# Variants of a minibinder against an actinomycete glutathione transferase

The target is glutathione transferase from Actinomycetes.

Target sequence: MIYHFCPAAAWDPTATTYVPAGFAADGFVHLSDRGTVHLPATALHRGAHDLLLLTVDPALVDAPLRWEPGDPADPAAPWFPHLYGPLPVRAVVRTDPWLPGPDGAFAPPSW

Starting binder sequence: MKYTLEEAKEIYQKAFNEVTRVVRKYGYSMRIPKNQKLYDKAQKAFDEAFPIHEEAAREAAKQ

The predicted pose of the binder on its target:
Amino acid sequence: MIYHFCPAAAWDPTATTYVPAGFAADGFVHLSDRGTVHLPATALHRGAHDLLLLTVDPALVDAPLRWEPGDPADPAAPWFPHLYGPLPVRAVVRTDPWLPGPDGAFAPPSW
Amino acid sequence: MKYTLEEAKEIYQKAFNEVTRVVRKYGYSMRIPKNQKLYDKAQKAFDEAFPIHEEAAREAAKQ
Repeated sequence: MIYHFCPAAAWDPTATTYVPAGFAADGFVHLSDRGTVHLPATALHRGAHDLLLLTVDPALVDAPLRWEPGDPADPAAPWFPHLYGPLPVRAVVRTDPWLPGPDGAFAPPSW
Repeated sequence: MKYTLEEAKEIYQKAFNEVTRVVRKYGYSMRIPKNQKLYDKAQKAFDEAFPIHEEAAREAAKQ
């Protein structure tokens, strides 16, 4: 499984596709492996209590996945799967409220 | 040769697992050319598995 996070208000389970903000500028949906998803969540949303963690089945997406550095200028940065198309809502097999620890940092999901 | 949806999912999943394994192991040392070559090979196999899976899914939806 691979993962995405968004504010709960941004998720519509009745839609056909999910298009995150930034998709038009980036050209892909930002996804993450279980071991790295907490890194961008902490960097972008430290202390947020409104995040939803989306668990994505990679066999249910309908666009190419490519692993690329999260920071293209840093070859030592972690690599992340980028989906070059909208995320099908049916590819999201579970959603979970995702809460930070006492210091505002997120931890890797256990699922 | 055409694949069943089950066969295409297996090919896709195997290629996805291999890319994931390589990135988990070498993702912080990808600037090393040997590691980059391992990634390139795994990603190429995964890129090739995607249209196989998409075609099989399309055929199954007709039935």

All structures and binding effects described here, however plausible, are computed predictions rather than measurements.

## The binder's helices and the target's Pro58–Trp67 segment

The binder bearing p.Phe50Ile + p.Glu54Lys is predicted to engage the target far less tightly than the starting design, which remains the running best. On the binder's second helix, Phe50 originally lies against the target loop of Asp62, Ala63 and Pro64, while Glu54 only grazes Asp62. The mutant cannot be placed reliably on the target. A branched isoleucine may cover this loop less well than a flat ring, but the effects of the two swaps cannot be separated.

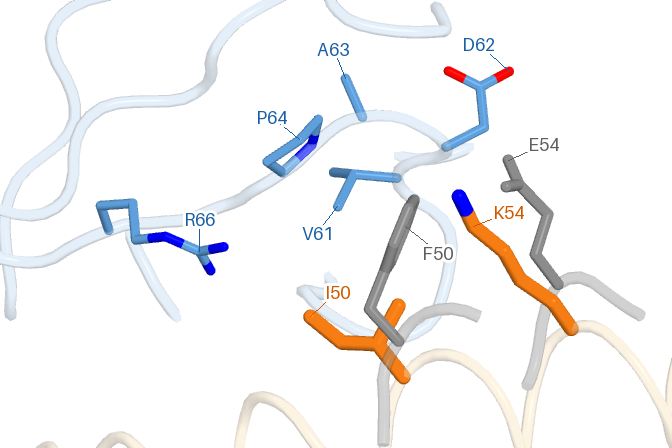
The p.Phe50Ile + p.Glu54Lys swaps, with old side chains in gray, new ones in orange, and target Asp62, Ala63 and Pro64 in blue. These views use one predicted model apiece and draw its polar contacts as dashes; the discussion ignores those that don't recur across predictions.

Per the model, p.Tyr12Leu + p.Arg24Tyr + p.Arg31Val probably lowers affinity for the target. In the running best, Tyr12 on the first helix rests on target Pro58 and Ala59 and hydrogen-bonds to the Pro58 backbone. Binder Arg24 forms a salt bridge with target Asp33, and Arg31, in the binder's loop, skims target Pro75 and Ala76. The mutant's placement is uncertain, although leucine cannot supply that hydrogen bond, nor tyrosine that charge.

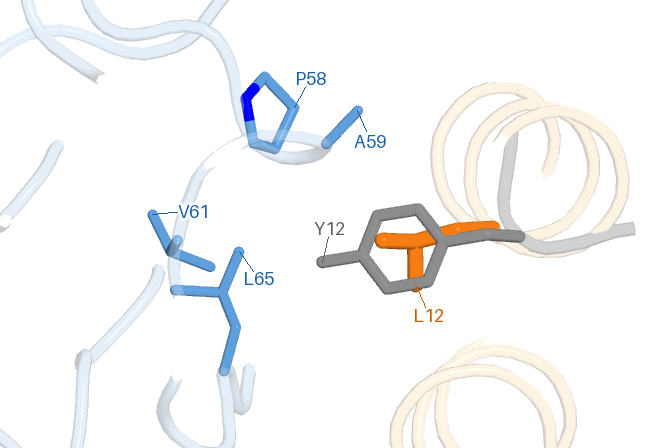
The p.Tyr12Leu swap beside target Pro58, Ala59, Val61 and Leu65.

The combination p.Tyr28Leu + p.Gln43Met + p.Phe50Tyr is expected to render the binder far less potent at binding the target. Binder Tyr28 normally leans on target Pro78, while Gln43 hydrogen-bonds to the backbone of target Leu65 and Trp67 and lies against Arg66. No dependable complex emerges. Methionine lacks the amide that pairs with this target strand, a plausible cost, though the smaller residue at 28 or the added hydroxyl at 50 may also matter.

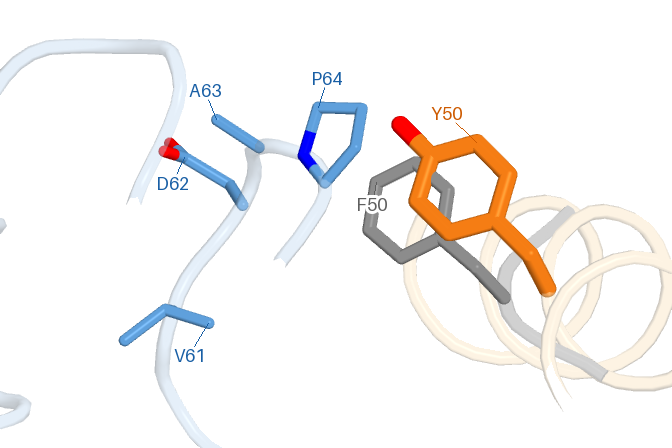
The p.Phe50Tyr swap, laid onto the earlier design's pose, near target Asp62, Ala63 and Pro64.

For binding to the target, p.Phe16Trp + p.Arg24His is predicted to be harmful. Phe16, on the binder's first helix, nestles among target Ile2, Pro58 and Trp67, and Arg24 pairs with target Asp33. The mutant's contacts cannot be assigned with confidence. Tryptophan may be too bulky for the site, and the shorter, mostly neutral histidine is unlikely to keep the salt bridge.

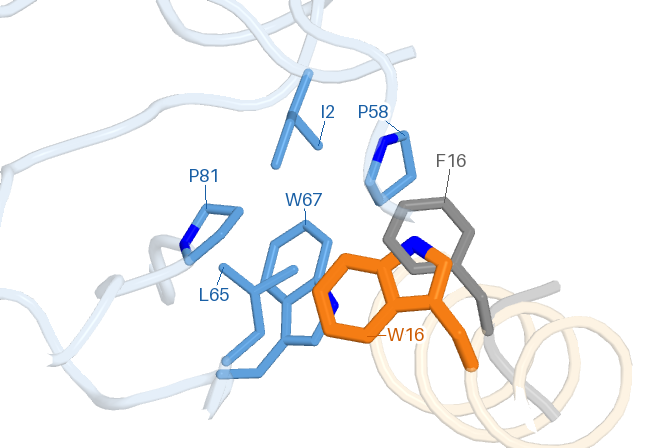
The p.Phe16Trp swap among target Ile2, Pro58, Leu65 and Trp67.

With p.Phe46Leu + p.Phe50His + p.His53Tyr, the binder is modelled as engaging the target less tightly than the running best does. All three positions lie on the second helix, where Phe46 meets target Leu65 and Trp67, Phe50 covers the target's Asp62–Pro64 loop, and His53 brushes target Ala59. The mutant has no well-defined binding mode. Trading two phenyl rings for smaller or more polar groups may thin the helix's nonpolar face.

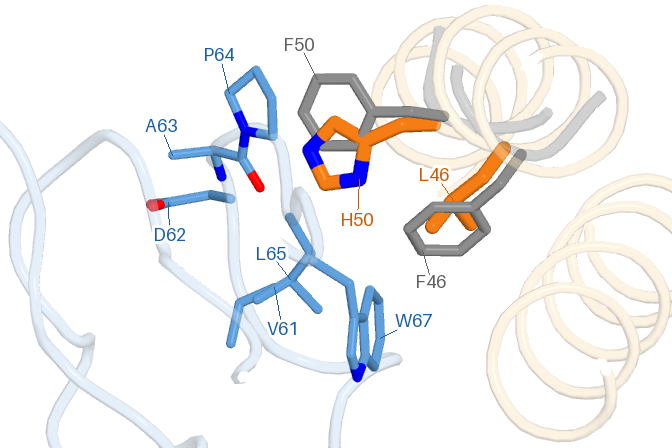
The p.Phe46Leu + p.Phe50His swaps with target Val61 through Leu65 and Trp67.

The model suggests that p.Val23Phe + p.Glu54His probably reduces affinity. Val23, on the binder's first helix, sits against target Trp67, whereas Glu54 has little contact to lose. The new side chains cannot be located reliably relative to the target, so crowding of Trp67 by the larger phenylalanine is only a possible explanation.

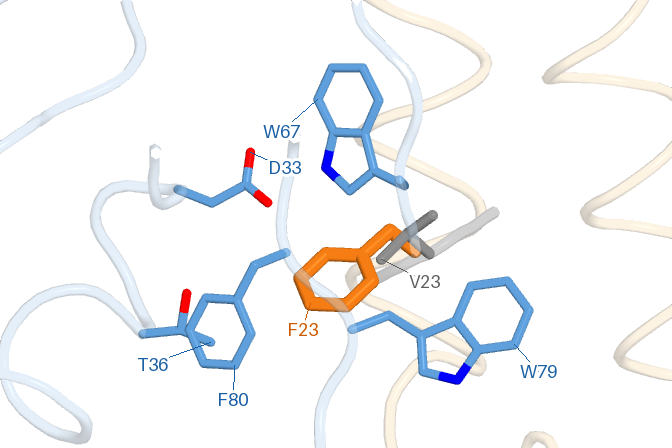
The p.Val23Phe swap near target Asp33, Trp67 and Trp79.

## Around target Pro58, Trp67 and Trp79

The pair p.Gln13Met + p.Tyr39Phe is predicted to render the binder far more potent at binding the target, and this mutant becomes the running best. Binder Gln13 makes no lasting contact, whereas Met13 settles on target Pro58 and Ala59. On the second helix, Phe39 keeps the tyrosine's packing against target Trp67 and Trp79 but gives up its hydrogen bond to the Trp67 backbone. Elsewhere, binder Lys9 reaches target Ala59 and Thr20 reaches Trp67, while binder Phe16 shifts from Trp67 to Leu65 and Phe46 loses touch with Trp67. Broader nonpolar coverage may explain the gain, though neither swap is tested alone.

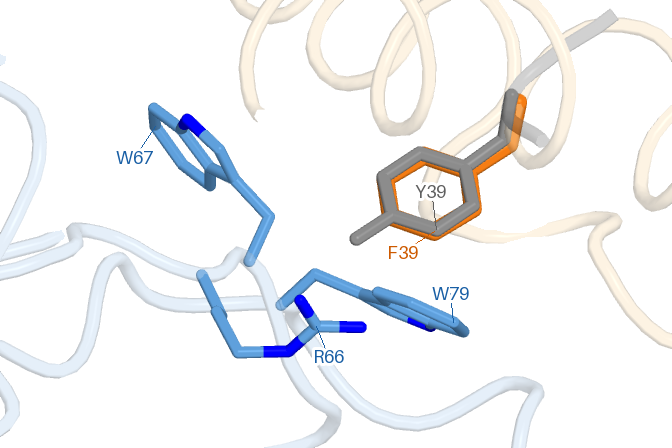
The p.Tyr39Phe swap beside target Arg66, Trp67 and Trp79.

For computed binding, p.Thr20Asp + p.Met30Pro + p.Phe39Tyr is detrimental. Binder Thr20, which lies on target Trp67, gives way to an aspartate close to the likewise negative target Asp33, and the salt bridge from binder Arg24 disappears. Pro30 keeps the methionine's contact with target Trp79, and Tyr39 regains the hydrogen bond to the Trp67 backbone. Charge repulsion is a likely contributor, and the restored bond does not rescue the combination.

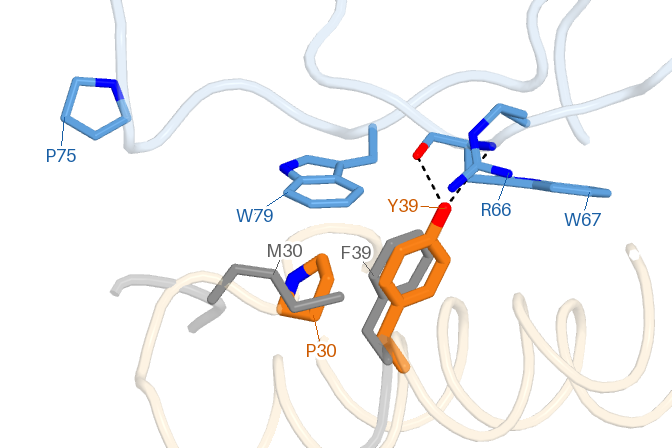
The p.Met30Pro + p.Phe39Tyr swaps with target Trp67, Pro75 and Trp79.

The binder carrying p.Tyr12Asp + p.Val23Met + p.Glu54Lys is expected to hold the target far less tightly than the running best does. The binder shifts position, leaving Asp12 and Lys54 only grazing target Pro64, in place of the former contacts with Pro58, Ala59 and Asp62. Met23 meets target Trp67 and Trp79 much as valine does, but binder Gln43 loses its hold on target Leu65 and Arg66. Replacing an aromatic anchor with a short, charged side chain may underlie the displacement.

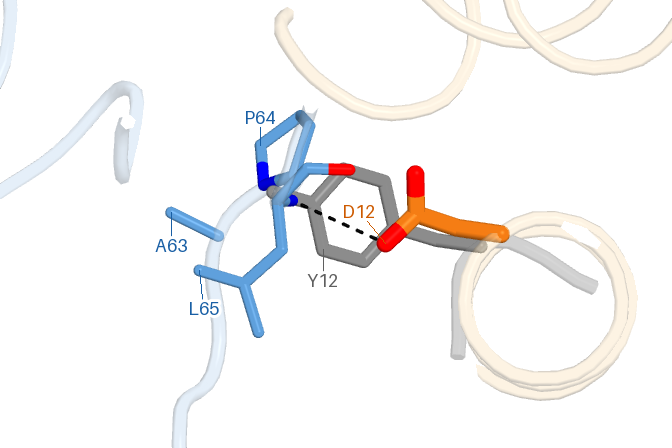
The p.Tyr12Asp swap, with the old binder laid onto the new pose, near target Ala63, Pro64 and Leu65.

According to the model, p.Tyr12Trp + p.Tyr28Leu probably lowers affinity sharply. The swaps remove the tyrosines that contact target Pro58 and Ala59 from the first helix and target Pro78 from the loop, and no trustworthy arrangement results. Tryptophan is aromatic, but it probably cannot reproduce the way Tyr12 combines ring packing with a hydroxyl directed at the target backbone.

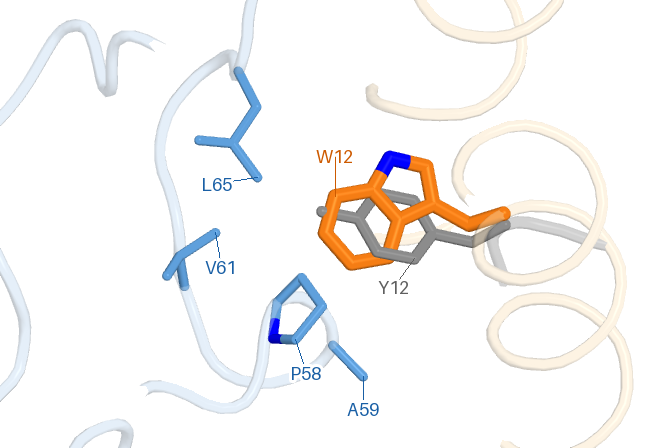
The p.Tyr12Trp swap beside target Pro58, Ala59, Val61 and Leu65.

In the prediction, p.Met13Phe + p.Gln43Asn + p.Phe50Ile makes the binder much less potent at binding. Phe13 retains the methionine's contacts with target Pro58 and Ala59, but the binder moves and its Tyr12 disengages from Pro58. Asn43 lacks the glutamine's backbone hydrogen bonds and merely skims target Trp79, while Ile50 leaves the Asp62–Pro64 loop and hardly reaches target Arg66. Asparagine may be too short for the strand, and isoleucine poorly shaped for the loop.

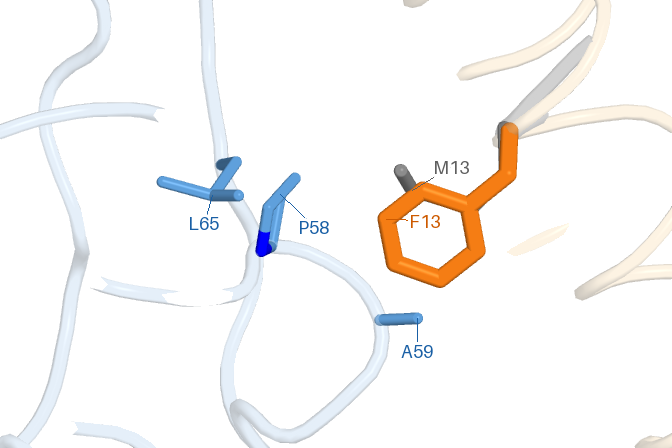
The p.Met13Phe swap, with the old binder laid onto the new pose, near target Pro58, Ala59 and Leu65.

For target binding, p.Phe16Leu + p.Asp47Asn is computed to be very harmful. In the running best, Phe16 fits among target Ile2, Pro58 and Leu65, and Asp47 on the second helix forms a salt bridge with target Arg66. The mutant's docking is unresolved. Leucine may underfill the nonpolar site, and asparagine removes the charge that complements Arg66.

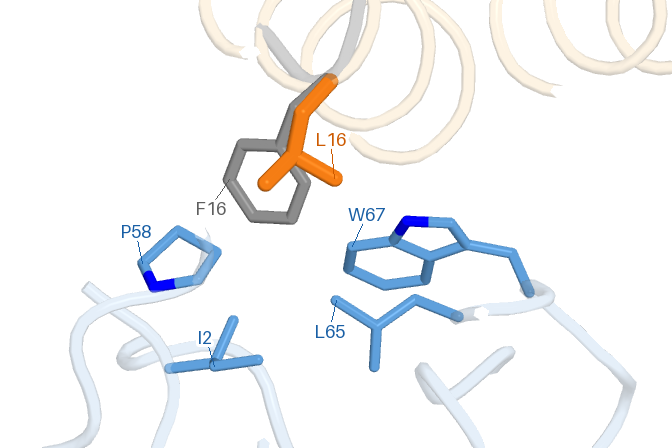
The p.Phe16Leu swap, laid onto the earlier design's pose, among target Ile2, Pro58, Leu65 and Trp67.

## The binder's loop and its flanking helices

The binder bearing p.Thr20Ser + p.Tyr28Lys is predicted to engage the target about as tightly as the running best does, and it is not carried forward. Ser20 exchanges the threonine's contact with target Trp67 for a hydrogen bond to Asp33, and Lys28 leaves target Pro78 to brush Ala76. Binder Phe16 and Phe46 regain contact with Trp67, while Arg24 loses its salt bridge. These gains and losses may roughly cancel.

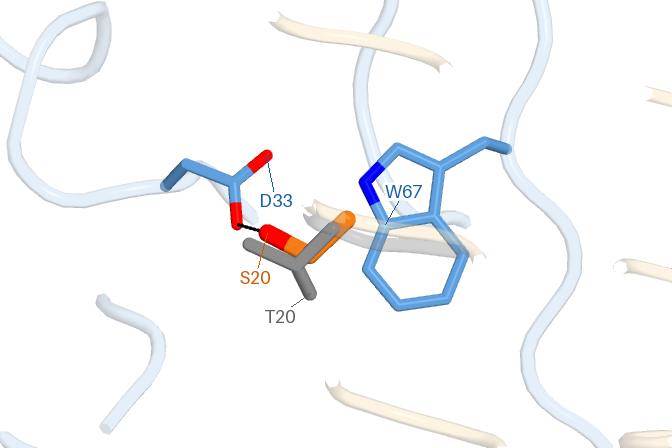
The p.Thr20Ser swap with target Asp33 and Trp67.

Per the model, p.Tyr12Phe + p.Tyr28Leu + p.Phe39Leu probably causes a large drop in affinity. Phe12 still rests on target Pro58 and Ala59 but has no hydroxyl to bond to the backbone. Leu28 trades target Pro78 for a glancing contact with Ala76, Leu39 keeps target Trp79 but loses Trp67, and binder Met13 slips off Ala59. The missing hydrogen bond and the reduced aromatic packing are both credible causes.

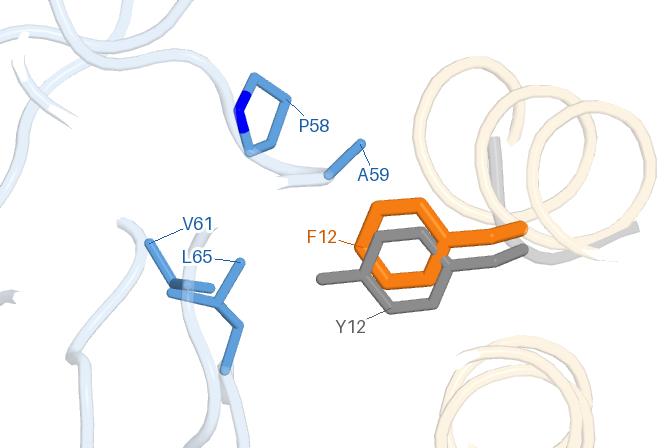
The p.Tyr12Phe swap beside target Pro58, Ala59, Val61 and Leu65.

The combination p.Phe16Tyr + p.Tyr28Ile + p.Glu54Lys is expected to render the binder more potent at binding, and all three swaps enter the running best. Tyr16 keeps target Ile2 and Pro58 and meets Trp67 instead of Leu65, while Ile28 lies on target Ala76 instead of Pro78. Where Glu54 sets a negative charge against target Asp62, Lys54 forms a salt bridge with it and hydrogen-bonds to the Val61 backbone. This charge match plausibly helps, although the same swap appears in two much weaker-scoring predictions, where Phe50 or Tyr12 is also replaced. The gain comes despite loss of the bridge from binder Arg24 to target Asp33.

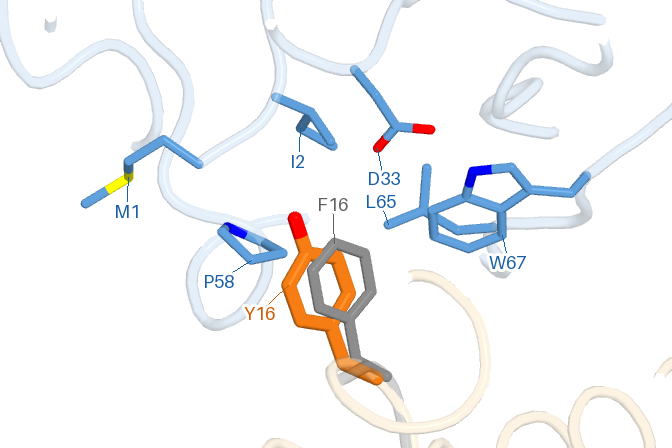
The p.Phe16Tyr swap among target Ile2, Pro58, Leu65 and Trp67.

For binding to the target, p.Ile28Lys + p.Gln36Arg is predicted to be beneficial, making this mutant the running best. On the second helix, Gln36 scarcely reaches target Trp79, whereas Arg36 lies against it. Lys28 touches target Ala76 more lightly than isoleucine does, and binder Arg31 loses a hydrogen bond to the backbone of target Pro72. Arginine's flat, cationic end suits a tryptophan ring and may account for the gain, although its effect is not isolated.

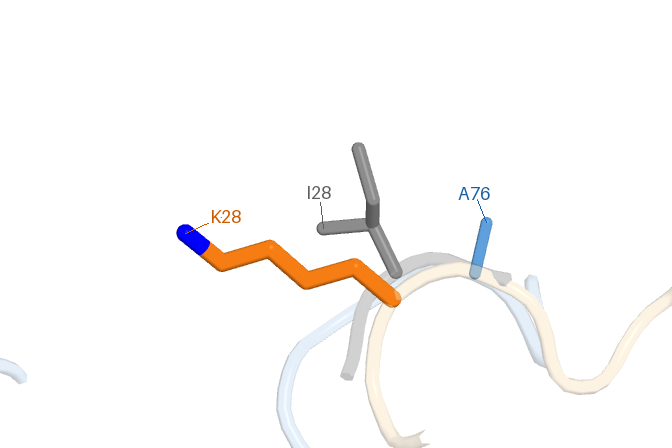
The p.Ile28Lys swap near target Ala76.

With p.Val19Met + p.Asp47Asn, the binder is modelled as engaging the target far less tightly than the running best does. Met19, on the first helix, preserves the valine's contact with target Trp67. Asn47, however, loses the salt bridge and only skirts target Leu65 and Arg66. Binder Gln43 also loses its hydrogen bond to Leu65, and Thr20 parts from Trp67. Both mutants containing Asn47 fare very poorly, which suggests that the charge matters, though each carries another swap.

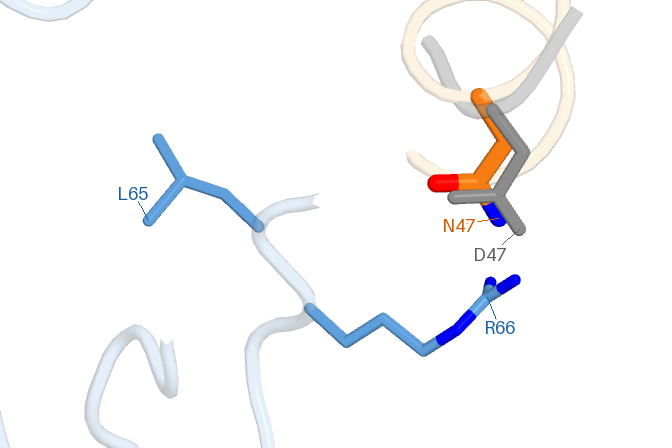
The p.Asp47Asn swap beside target Leu65 and Arg66.

## The interface as a whole

The best design overall carries p.Gln13Met + p.Phe16Tyr + p.Tyr28Lys + p.Gln36Arg + p.Tyr39Phe + p.Glu54Lys. It is predicted to bind far better than the starting design, with a confidently modelled interface.

Final binder sequence: MKYTLEEAKEIYMKAYNEVTRVVRKYGKSMRIPKNRKLFDKAQKAFDEAFPIHKEAAREAAKQ

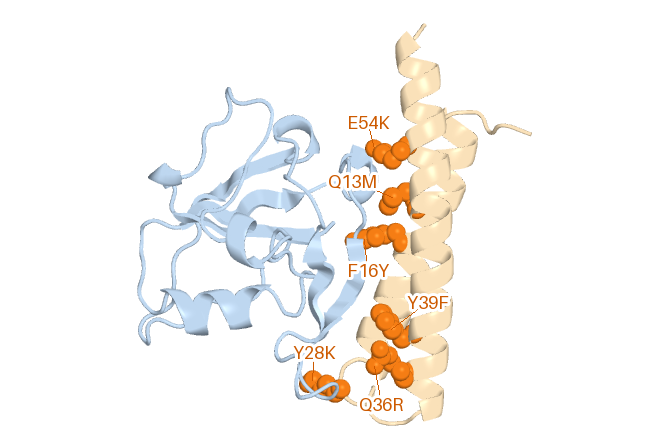
The whole final complex, with the target in pale blue, the binder in pale orange and side chains that differ from the start as orange spheres.

The predictions favor a largely nonpolar binder face held in register by backbone hydrogen bonds and matched charges. Target Pro58 and Ala59 are best served by tyrosine at binder position 12, with methionine at 13 and tyrosine or phenylalanine at 16. Target Trp67 is covered by compact side chains at 19, 20 and 23 and phenylalanines at 39 and 46, while binder Met30, Arg36 and Phe39 meet target Trp79. Further along the second helix, the preferred residues are glutamine at 43 for the target's strand backbone, aspartate at 47 for Arg66, phenylalanine at 50 for the Asp62–Pro64 loop, and lysine at 54 for Asp62, despite the nearby target Arg90. Packing from binder position 28 and the Arg24 salt bridge appear dispensable.

Because every mutant combines swaps, the cautions for individual positions are inferences. The predictions argue against replacing binder Tyr12, Gln43 or Phe50, neutralizing Asp47, or placing an acid at 20 near target Asp33. They also disfavor leucine in place of the rings at 16, 39 and 46, tryptophan at 16, and larger side chains at 23.